# Fitting a Minibinder to a Kocuria DUF1127 Protein

One leucine stands out on a helix of our target, with four binder side chains gathered around it. The target is a DUF1127 domain-containing protein from Kocuria, and the binder is a 68-residue minibinder.

Target sequence: MTDPAGGSLAVPERPAGADPTVLVPDDPFPDDLMELPLLALQVLHSRLCRQLEREHRTPGGPHPLTRDRLQDVGVELDSRLIA

Starting binder: SSERRRAVREYIEELREYDPDLADQLEEILRENPDDEELWDEAYRAIQSGRLDPYQLVKMLRARVAAR

Backbone model:
Amino acid sequence: MTDPAGGSLAVPERPAGADPTVLVPDDPFPDDLMELPLLALQVLHSRLCRQLEREHRTPGGPHPLTRDRLQDVGVELDSRLIA
Amino acid sequence: SSERRRAVREYIEELREYDPDLADQLEEILRENPDDEELWDEAYRAIQSGRLDPYQLVKMLRARVAAR
């Protein structure tokens, strides 16, 4: 099985079934969370949470990078506005 | 209150620029419950606190609707 259609316009990509509202370990992750607007940071957090839920439901279990990223985002969110 | 509802709607439109799917879900929950003042107030308070991300907010509101 060669991919004859892939030779025209299809570009090899990560598995296409990925929900664009999750953040898989192979996705790029910002180097400096402090530069993100609050809502962007919260959306990033939501994508990591949904990814972690998905990882708990799949064979193989949670990926350590997803957990580490979620912790980093959570720390930054906590630091932004602590009433 | 109309001011709180305006703030919630402004949040939804800002969220839509980052995550249209979650914005649509949040909007649908509130649109399906237009007379539930407690639900709208809870959404407002959660948004103002900044403690919930948009996914958690949708889950919390759905749980409250299901519990009624």

Every structure and every shift in binding discussed here is a computer prediction, with no measurement behind it.

At the start, Y11, E14, L15 and Y18 of the binder's first helix surround that leucine, target L39. Further along the binder, G50, D53 and P54 meet target Q42, and Y55 rests against target R50. Each design is made from, and compared with, the best so far, which we call the parent. Residues belong to the binder unless marked as the target's.

## L22W

L22, in helix 2, only grazes target S46 and R50. Does L22W weaken the predicted interaction?

Result: No, the modelled interaction is essentially unaffected, and the parent stays. Tryptophan lies against target T21, S46 and R50, but Y18 loses target V43. Gains and losses may cancel.

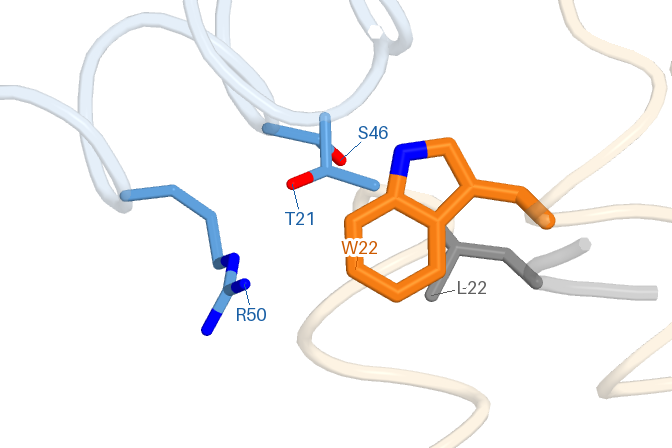
L22W beside target T21, S46 and R50, with the old side chain gray, the new one orange and target residues blue. Dashes in these pictures mark polar contacts in a single prediction; a bond that most other predictions lack is treated as absent in the text.

## E14W

E14, in helix 1, leans on target L39. Is it true that E14W would leave predicted binding unaffected?

Result: No, computed binding drops sharply. No reliable bound arrangement emerges, so we can only suspect that the bulky ring fits poorly beside that leucine.

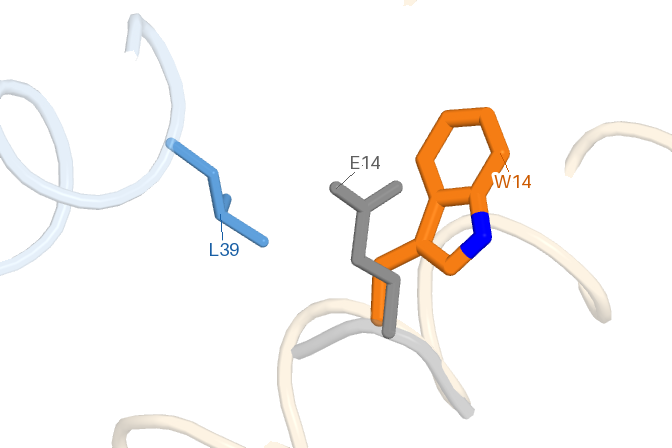
E14W beside target L39.

## D53S

The loop residue D53 touches target Q42 and S46 and hydrogen-bonds to target H45. What's the binding verdict on D53S?

Result: Unfavorable, with much weaker predicted binding. Serine hydrogen-bonds to target H45 and S46, while L15 loses target L39. Hydrogen bonds alone seem insufficient here; aspartate's charge or shape may matter.

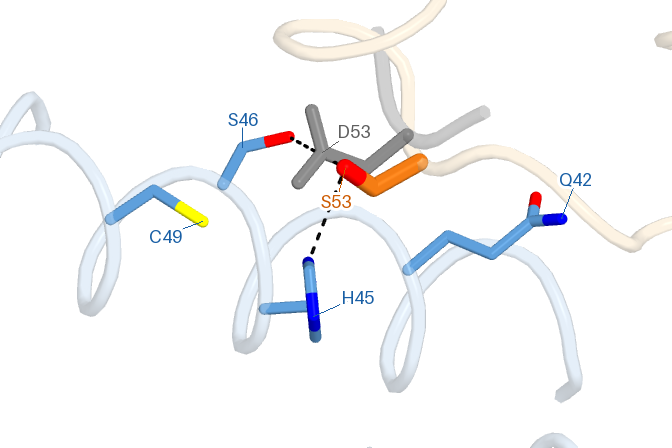
D53S among target Q42, H45, S46 and C49.

## D21E

D21, in helix 2, has no lasting contact with the target. True or false: D21E would cost the binder some predicted binding.

Result: False; modelled binding is retained without real gain, so the parent stays. Glutamate keeps the charge and merely brushes target T21, probably too lightly to matter.

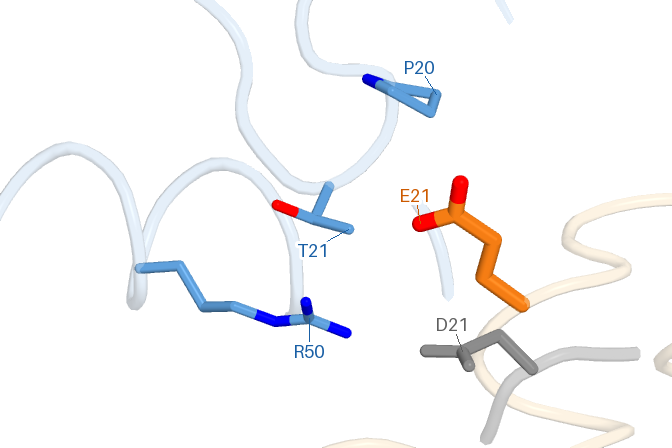
D21E near target P20, T21 and R50.

## D19I

D19, in the loop after helix 1, lightly touches target V43 and R47. Does D19I weaken or strengthen the predicted grip?

Result: It greatly weakens the computed grip, leaving no dependable placement. A branched, greasy side chain may suit this short loop poorly.

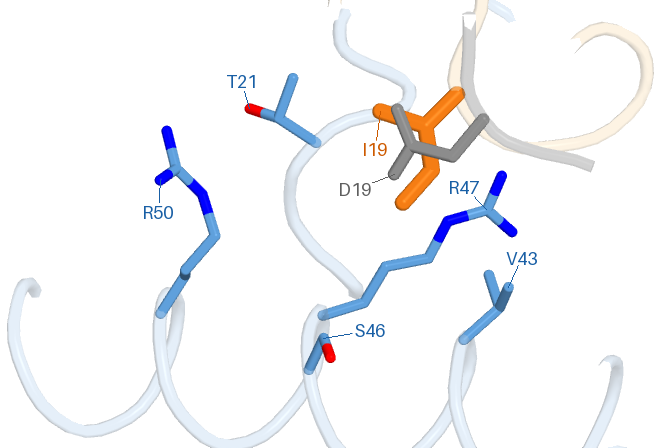
D19I near target V43, S46 and R47.

## D19S

Take the same aspartate, at the fringe of target V43 and R47. Does D19S weaken the predicted interaction?

Result: No, the modelled interaction tightens, and this design becomes the parent. Serine settles against target V43. D21 now touches target T21 and forms a salt bridge with target R50, and D53 gains a hydrogen bond to target S46. A small polar residue plausibly lets the surfaces approach more closely.

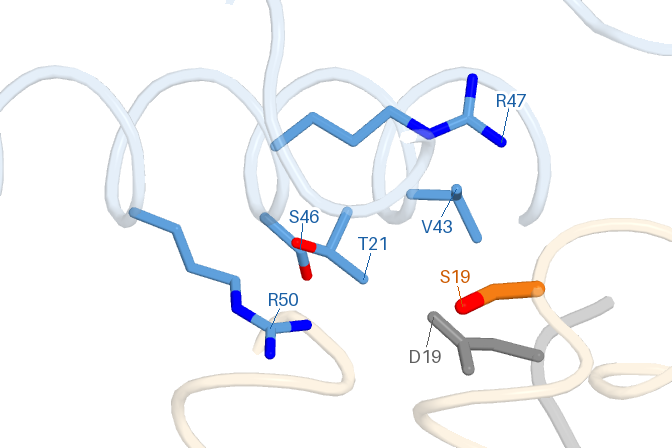
D19S near target T21, V43 and R50.

## D21E and R64L

D21 now meets target T21 and R50, while R64, in helix 4, has no stable target contact. Is it true that D21E with R64L would leave predicted binding unaffected?

Result: No, computed binding rises, and both changes are carried forward. E21 keeps the same partners, salt bridge included, and L64 makes no lasting contact. The contacts don't explain the gain, and neither change is tested alone on this parent.

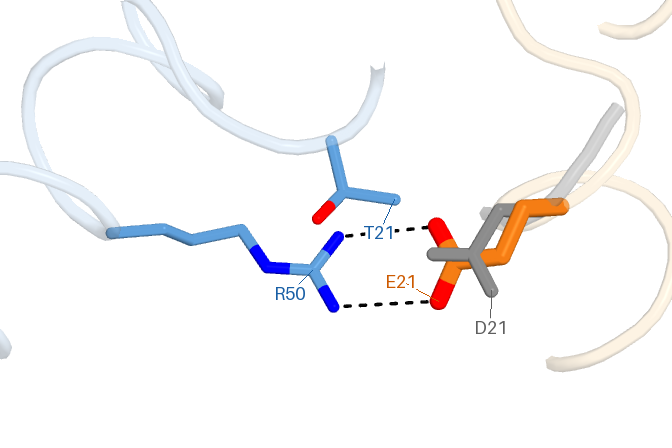
D21E beside target T21 and R50.

## E14Y and R51M

E14 rests on target L39, and the loop residue R51 skims target L81. What's the binding verdict on E14Y with R51M?

Result: Unfavorable, with weaker predicted binding. The binder sits differently, with Y14 on target L36, P37 and A40, and M51 on target T21 and R50. This arrangement appears to fit less well, though we cannot blame either change alone.

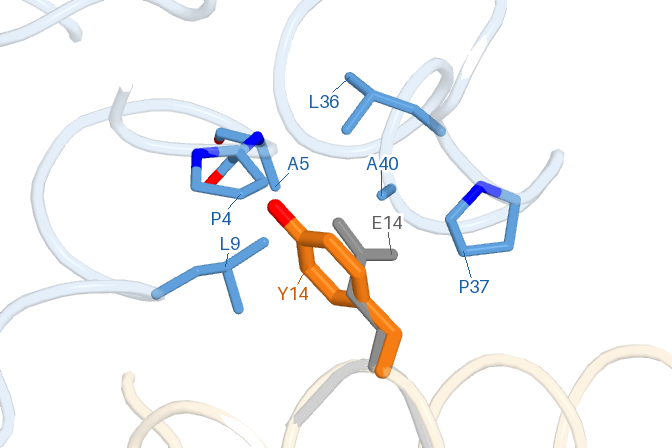
E14Y near target L36, P37 and A40, with the parent overlaid on this design's pose.

## D53W

In this parent, D53 touches target Q42 and hydrogen-bonds to target H45 and S46. True or false: D53W would cost the binder some predicted binding.

Result: True, much of the modelled binding is lost, and no trustworthy complex appears. The large ring probably crowds this polar spot and cannot accept hydrogen bonds as aspartate does.

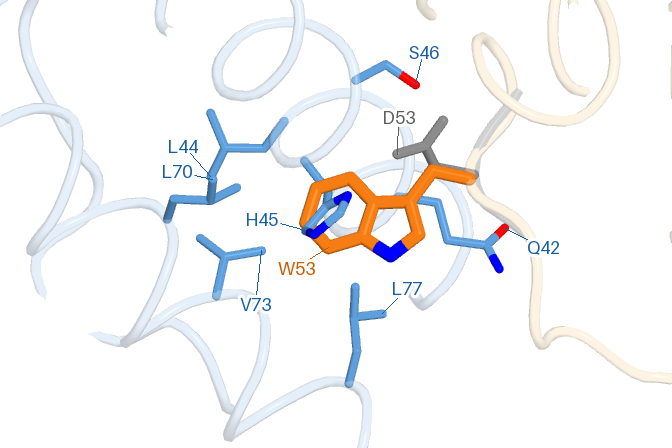
D53W overlaid on the parent's pose, near target Q42, H45 and S46.

## R51G

R51 makes only glancing contact with target L81. Does R51G weaken or strengthen the predicted grip?

Result: It weakens the computed grip. Glycine has no steady partner, but so small a loss of contact explains little. Perhaps the loop becomes too flexible to position its neighbors well.

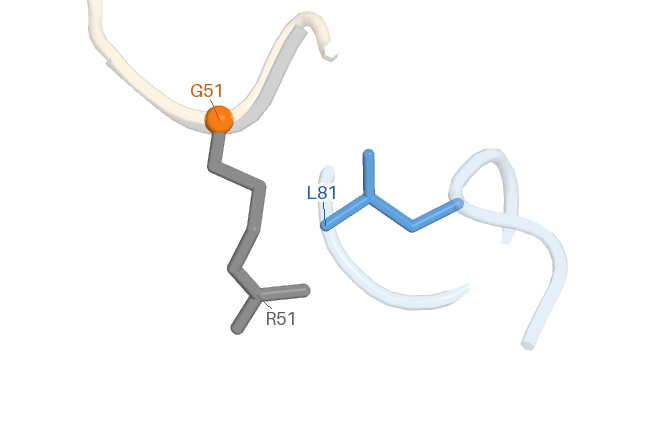
R51G near target L81.

## G50A

G50, in the same loop, makes a backbone hydrogen bond with target Q42. Does G50A weaken the predicted interaction?

Result: Yes, it weakens the modelled interaction severely. That bond survives, but D53 no longer rests against target Q42. The loop may need a backbone shape or a close approach that an added methyl group hinders.

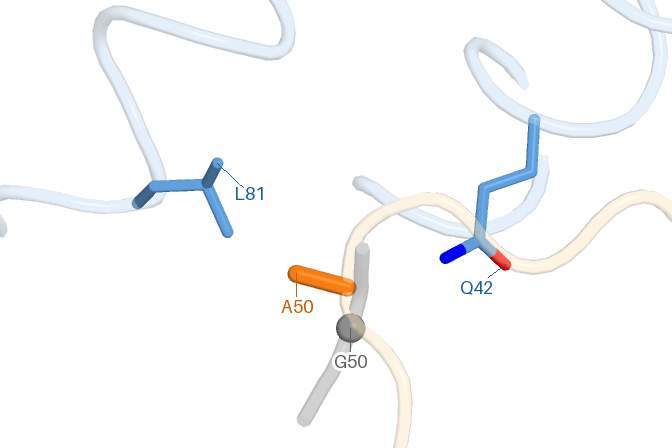
G50A near target Q42 and L81.

## L15F

L15, in helix 1, presses against target L39. Is it true that L15F would leave predicted binding unaffected?

Result: No, computed binding falls steeply, and the binder's position becomes uncertain. Phenylalanine is hydrophobic too, but its rigid ring is probably the wrong shape for this space.

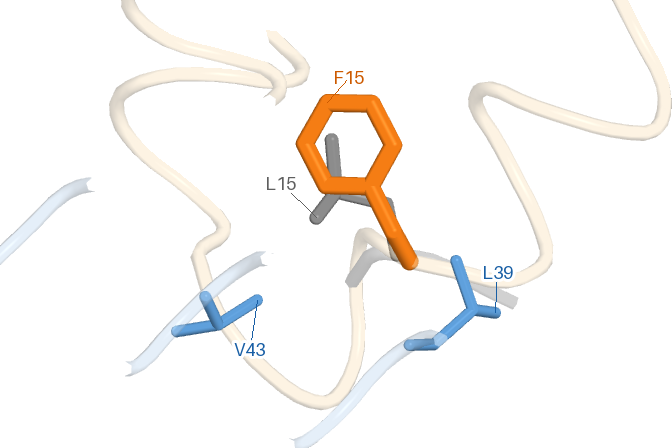
L15F beside target L39 and V43.

## D53L

Return to D53 and its partners, target Q42, H45 and S46. What's the binding verdict on D53L?

Result: Unfavorable, with far weaker predicted binding and no convincing bound structure. Leucine branches much as aspartate does but lacks its charged oxygens. Together with serine and tryptophan, it suggests that the carboxylate itself matters.

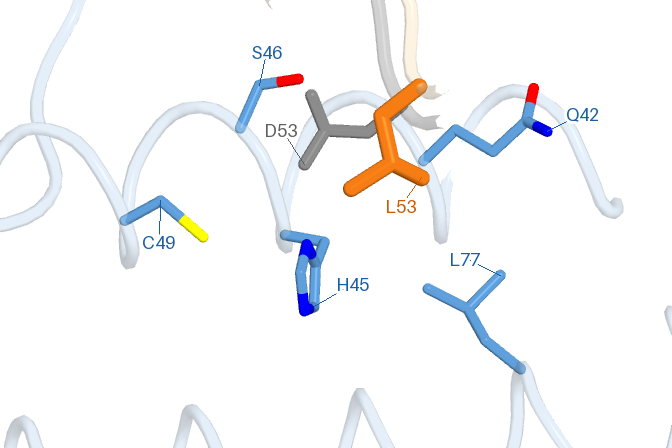
D53L among target Q42, H45 and S46.

## L15M and S19Q

L15 contacts target L39, and S19 contacts target V43. True or false: L15M with S19Q would cost the binder some predicted binding.

Result: True, and the modelled loss is large, with no reliable placement to inspect. Both replacements are longer and more flexible, so either or both could disturb a close fit.

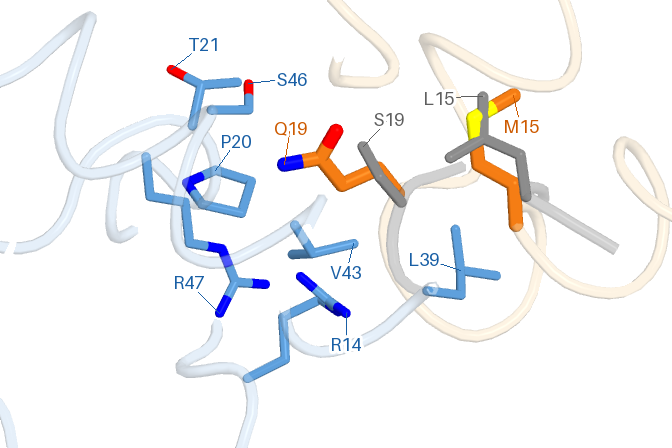
L15M and S19Q near target L39, V43 and R47.

## L15I and L52T

L15 sits on target L39, while the loop residue L52 just reaches target Q42. Would you say L15I with L52T weakens or strengthens the predicted grip?

Result: The pair weakens the computed grip. Both positions keep their contacts, and Y55 gains target C49, but S19 loses target V43. Branching next to the backbone may shift the fit at either position.

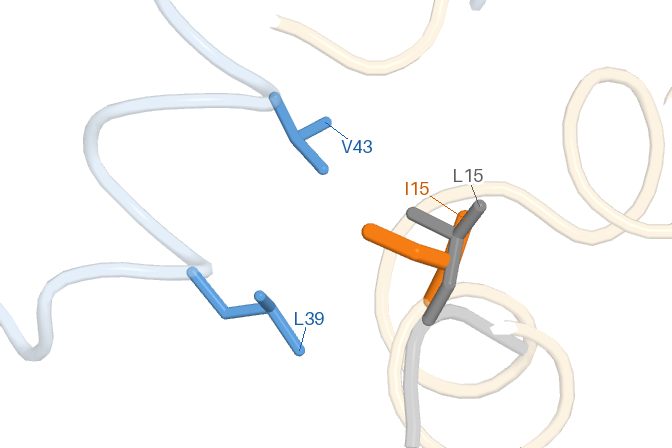
L15I beside target L39 and V43.

## L52I

Now consider L52 alone, with its faint touch on target Q42. Does L52I weaken the predicted interaction?

Result: Yes, it weakens the modelled interaction greatly. Isoleucine touches just as faintly, while E21 loses its salt bridge to target R50. That hardly explains so large a drop; leucine may help shape the loop from within the binder.

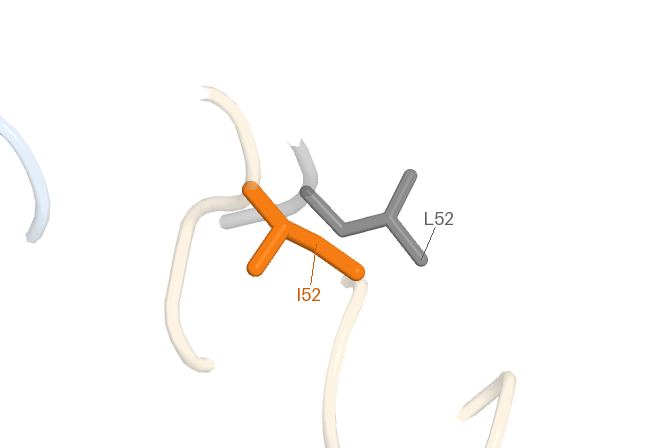
L52I, with no target residue near enough to be drawn.

## L15H

L15 offers target L39 a purely nonpolar surface. Is it true that L15H would leave predicted binding unaffected?

Result: No, computed binding drops a long way. Histidine keeps target L39 and hydrogen-bonds to target Q42, and R51 gains a salt bridge with target D78. However, Y11, Y18 and S19 lose target L39, A40 and V43, respectively. The new polar contacts apparently cannot repay the lost packing.

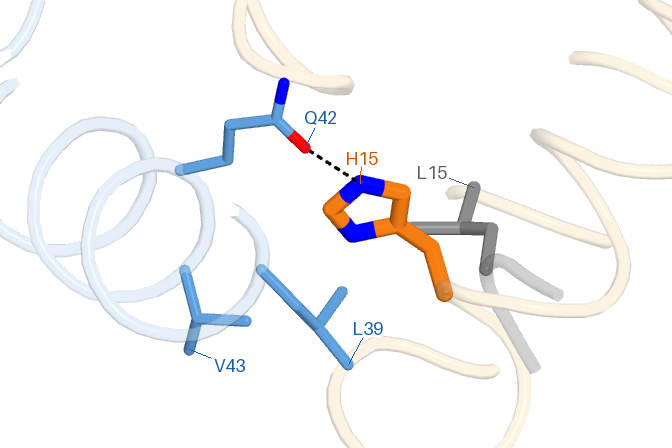
L15H among target L39, Q42 and V43.

## E21P

E21, early in helix 2, touches target T21 and pairs its charge with target R50. What's the binding verdict on E21P?

Result: Unfavorable, with weaker predicted binding. Proline keeps target T21 but cannot form the salt bridge, and Y18 loses its backbone hydrogen bond with target R47. The rigid ring may distort the neighboring turn.

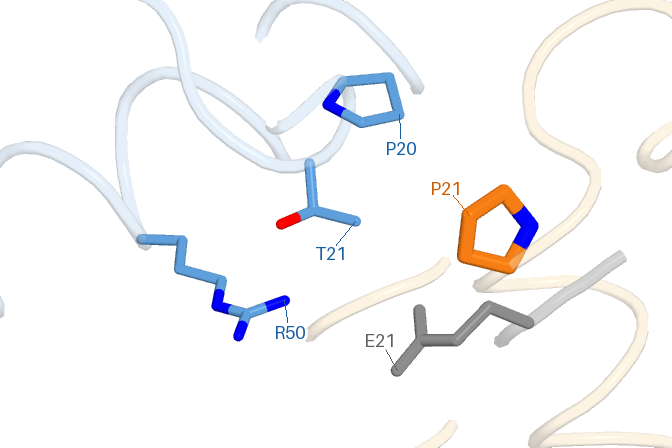
E21P near target P20, T21 and R50.

## L22W on the current parent

L22 still only grazes target S46 and R50, but the parent now carries D19S, D21E and R64L. True or false: L22W would cost the binder some predicted binding.

Result: False; it gains modelled binding and becomes the parent. Tryptophan covers target T21, S46, R47 and R50, while E21 gains target P20 and P54 gains target V43. E21 gives up its salt bridge, and D53 its packing against target H45. Since L22W makes little difference in the starting binder, the intervening changes may help the ring sit more productively.

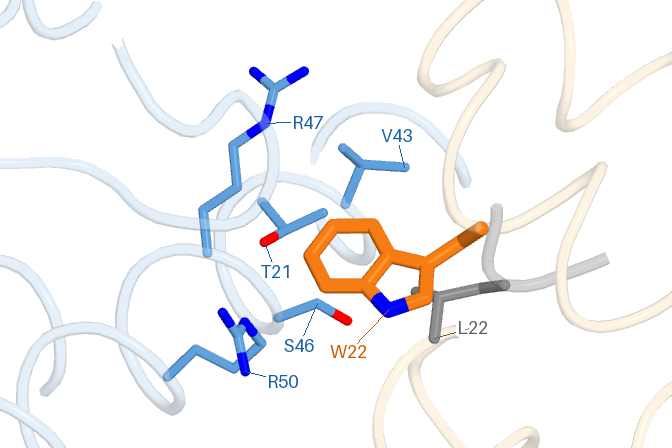
L22W among target T21, S46, R47 and R50.

## What this target wants from a binder

The best design carries D19S, D21E, L22W and R64L. It is predicted to bind far better than the starting binder, with a confidently modelled interface.

Final binder: SSERRRAVREYIEELREYSPEWADQLEEILRENPDDEELWDEAYRAIQSGRLDPYQLVKMLRALVAAR

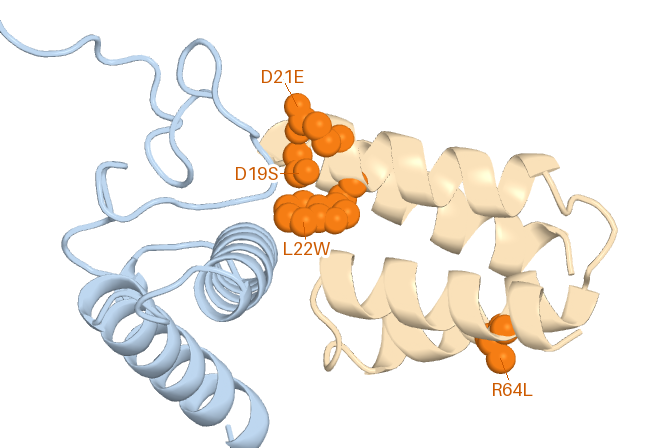
The whole final complex, with the target pale blue, the binder pale orange and the side chains changed from the start as orange spheres.

Around target L39, A40 and V43, the predictions favor close packing by Y11, E14, L15 and Y18. Leucine looks best at position 15, and both designs with an aromatic ring at 14 fare worse, although one includes a second change.

Next door, they favor a small serine at 19 against target V43 and, in the improved background, a broad tryptophan at 22 across target T21, S46, R47 and R50. Glutamate serves at 21, though its salt bridge appears dispensable.

At target Q42, H45 and S46, they favor the original loop: glycine at 50, arginine at 51, leucine at 52 and a hydrogen-bonding aspartate at 53. Beyond it, P54 meets target Q42 and V43, Y55 lies along target S46, C49, R50 and E53, and K59 forms a salt bridge with target E53. No design tests those three binder positions.

The predictions argue against isoleucine at 19, proline at 21, and even mild-looking swaps in the loop from 50 to 53, where a residue with almost no target contact can still matter greatly.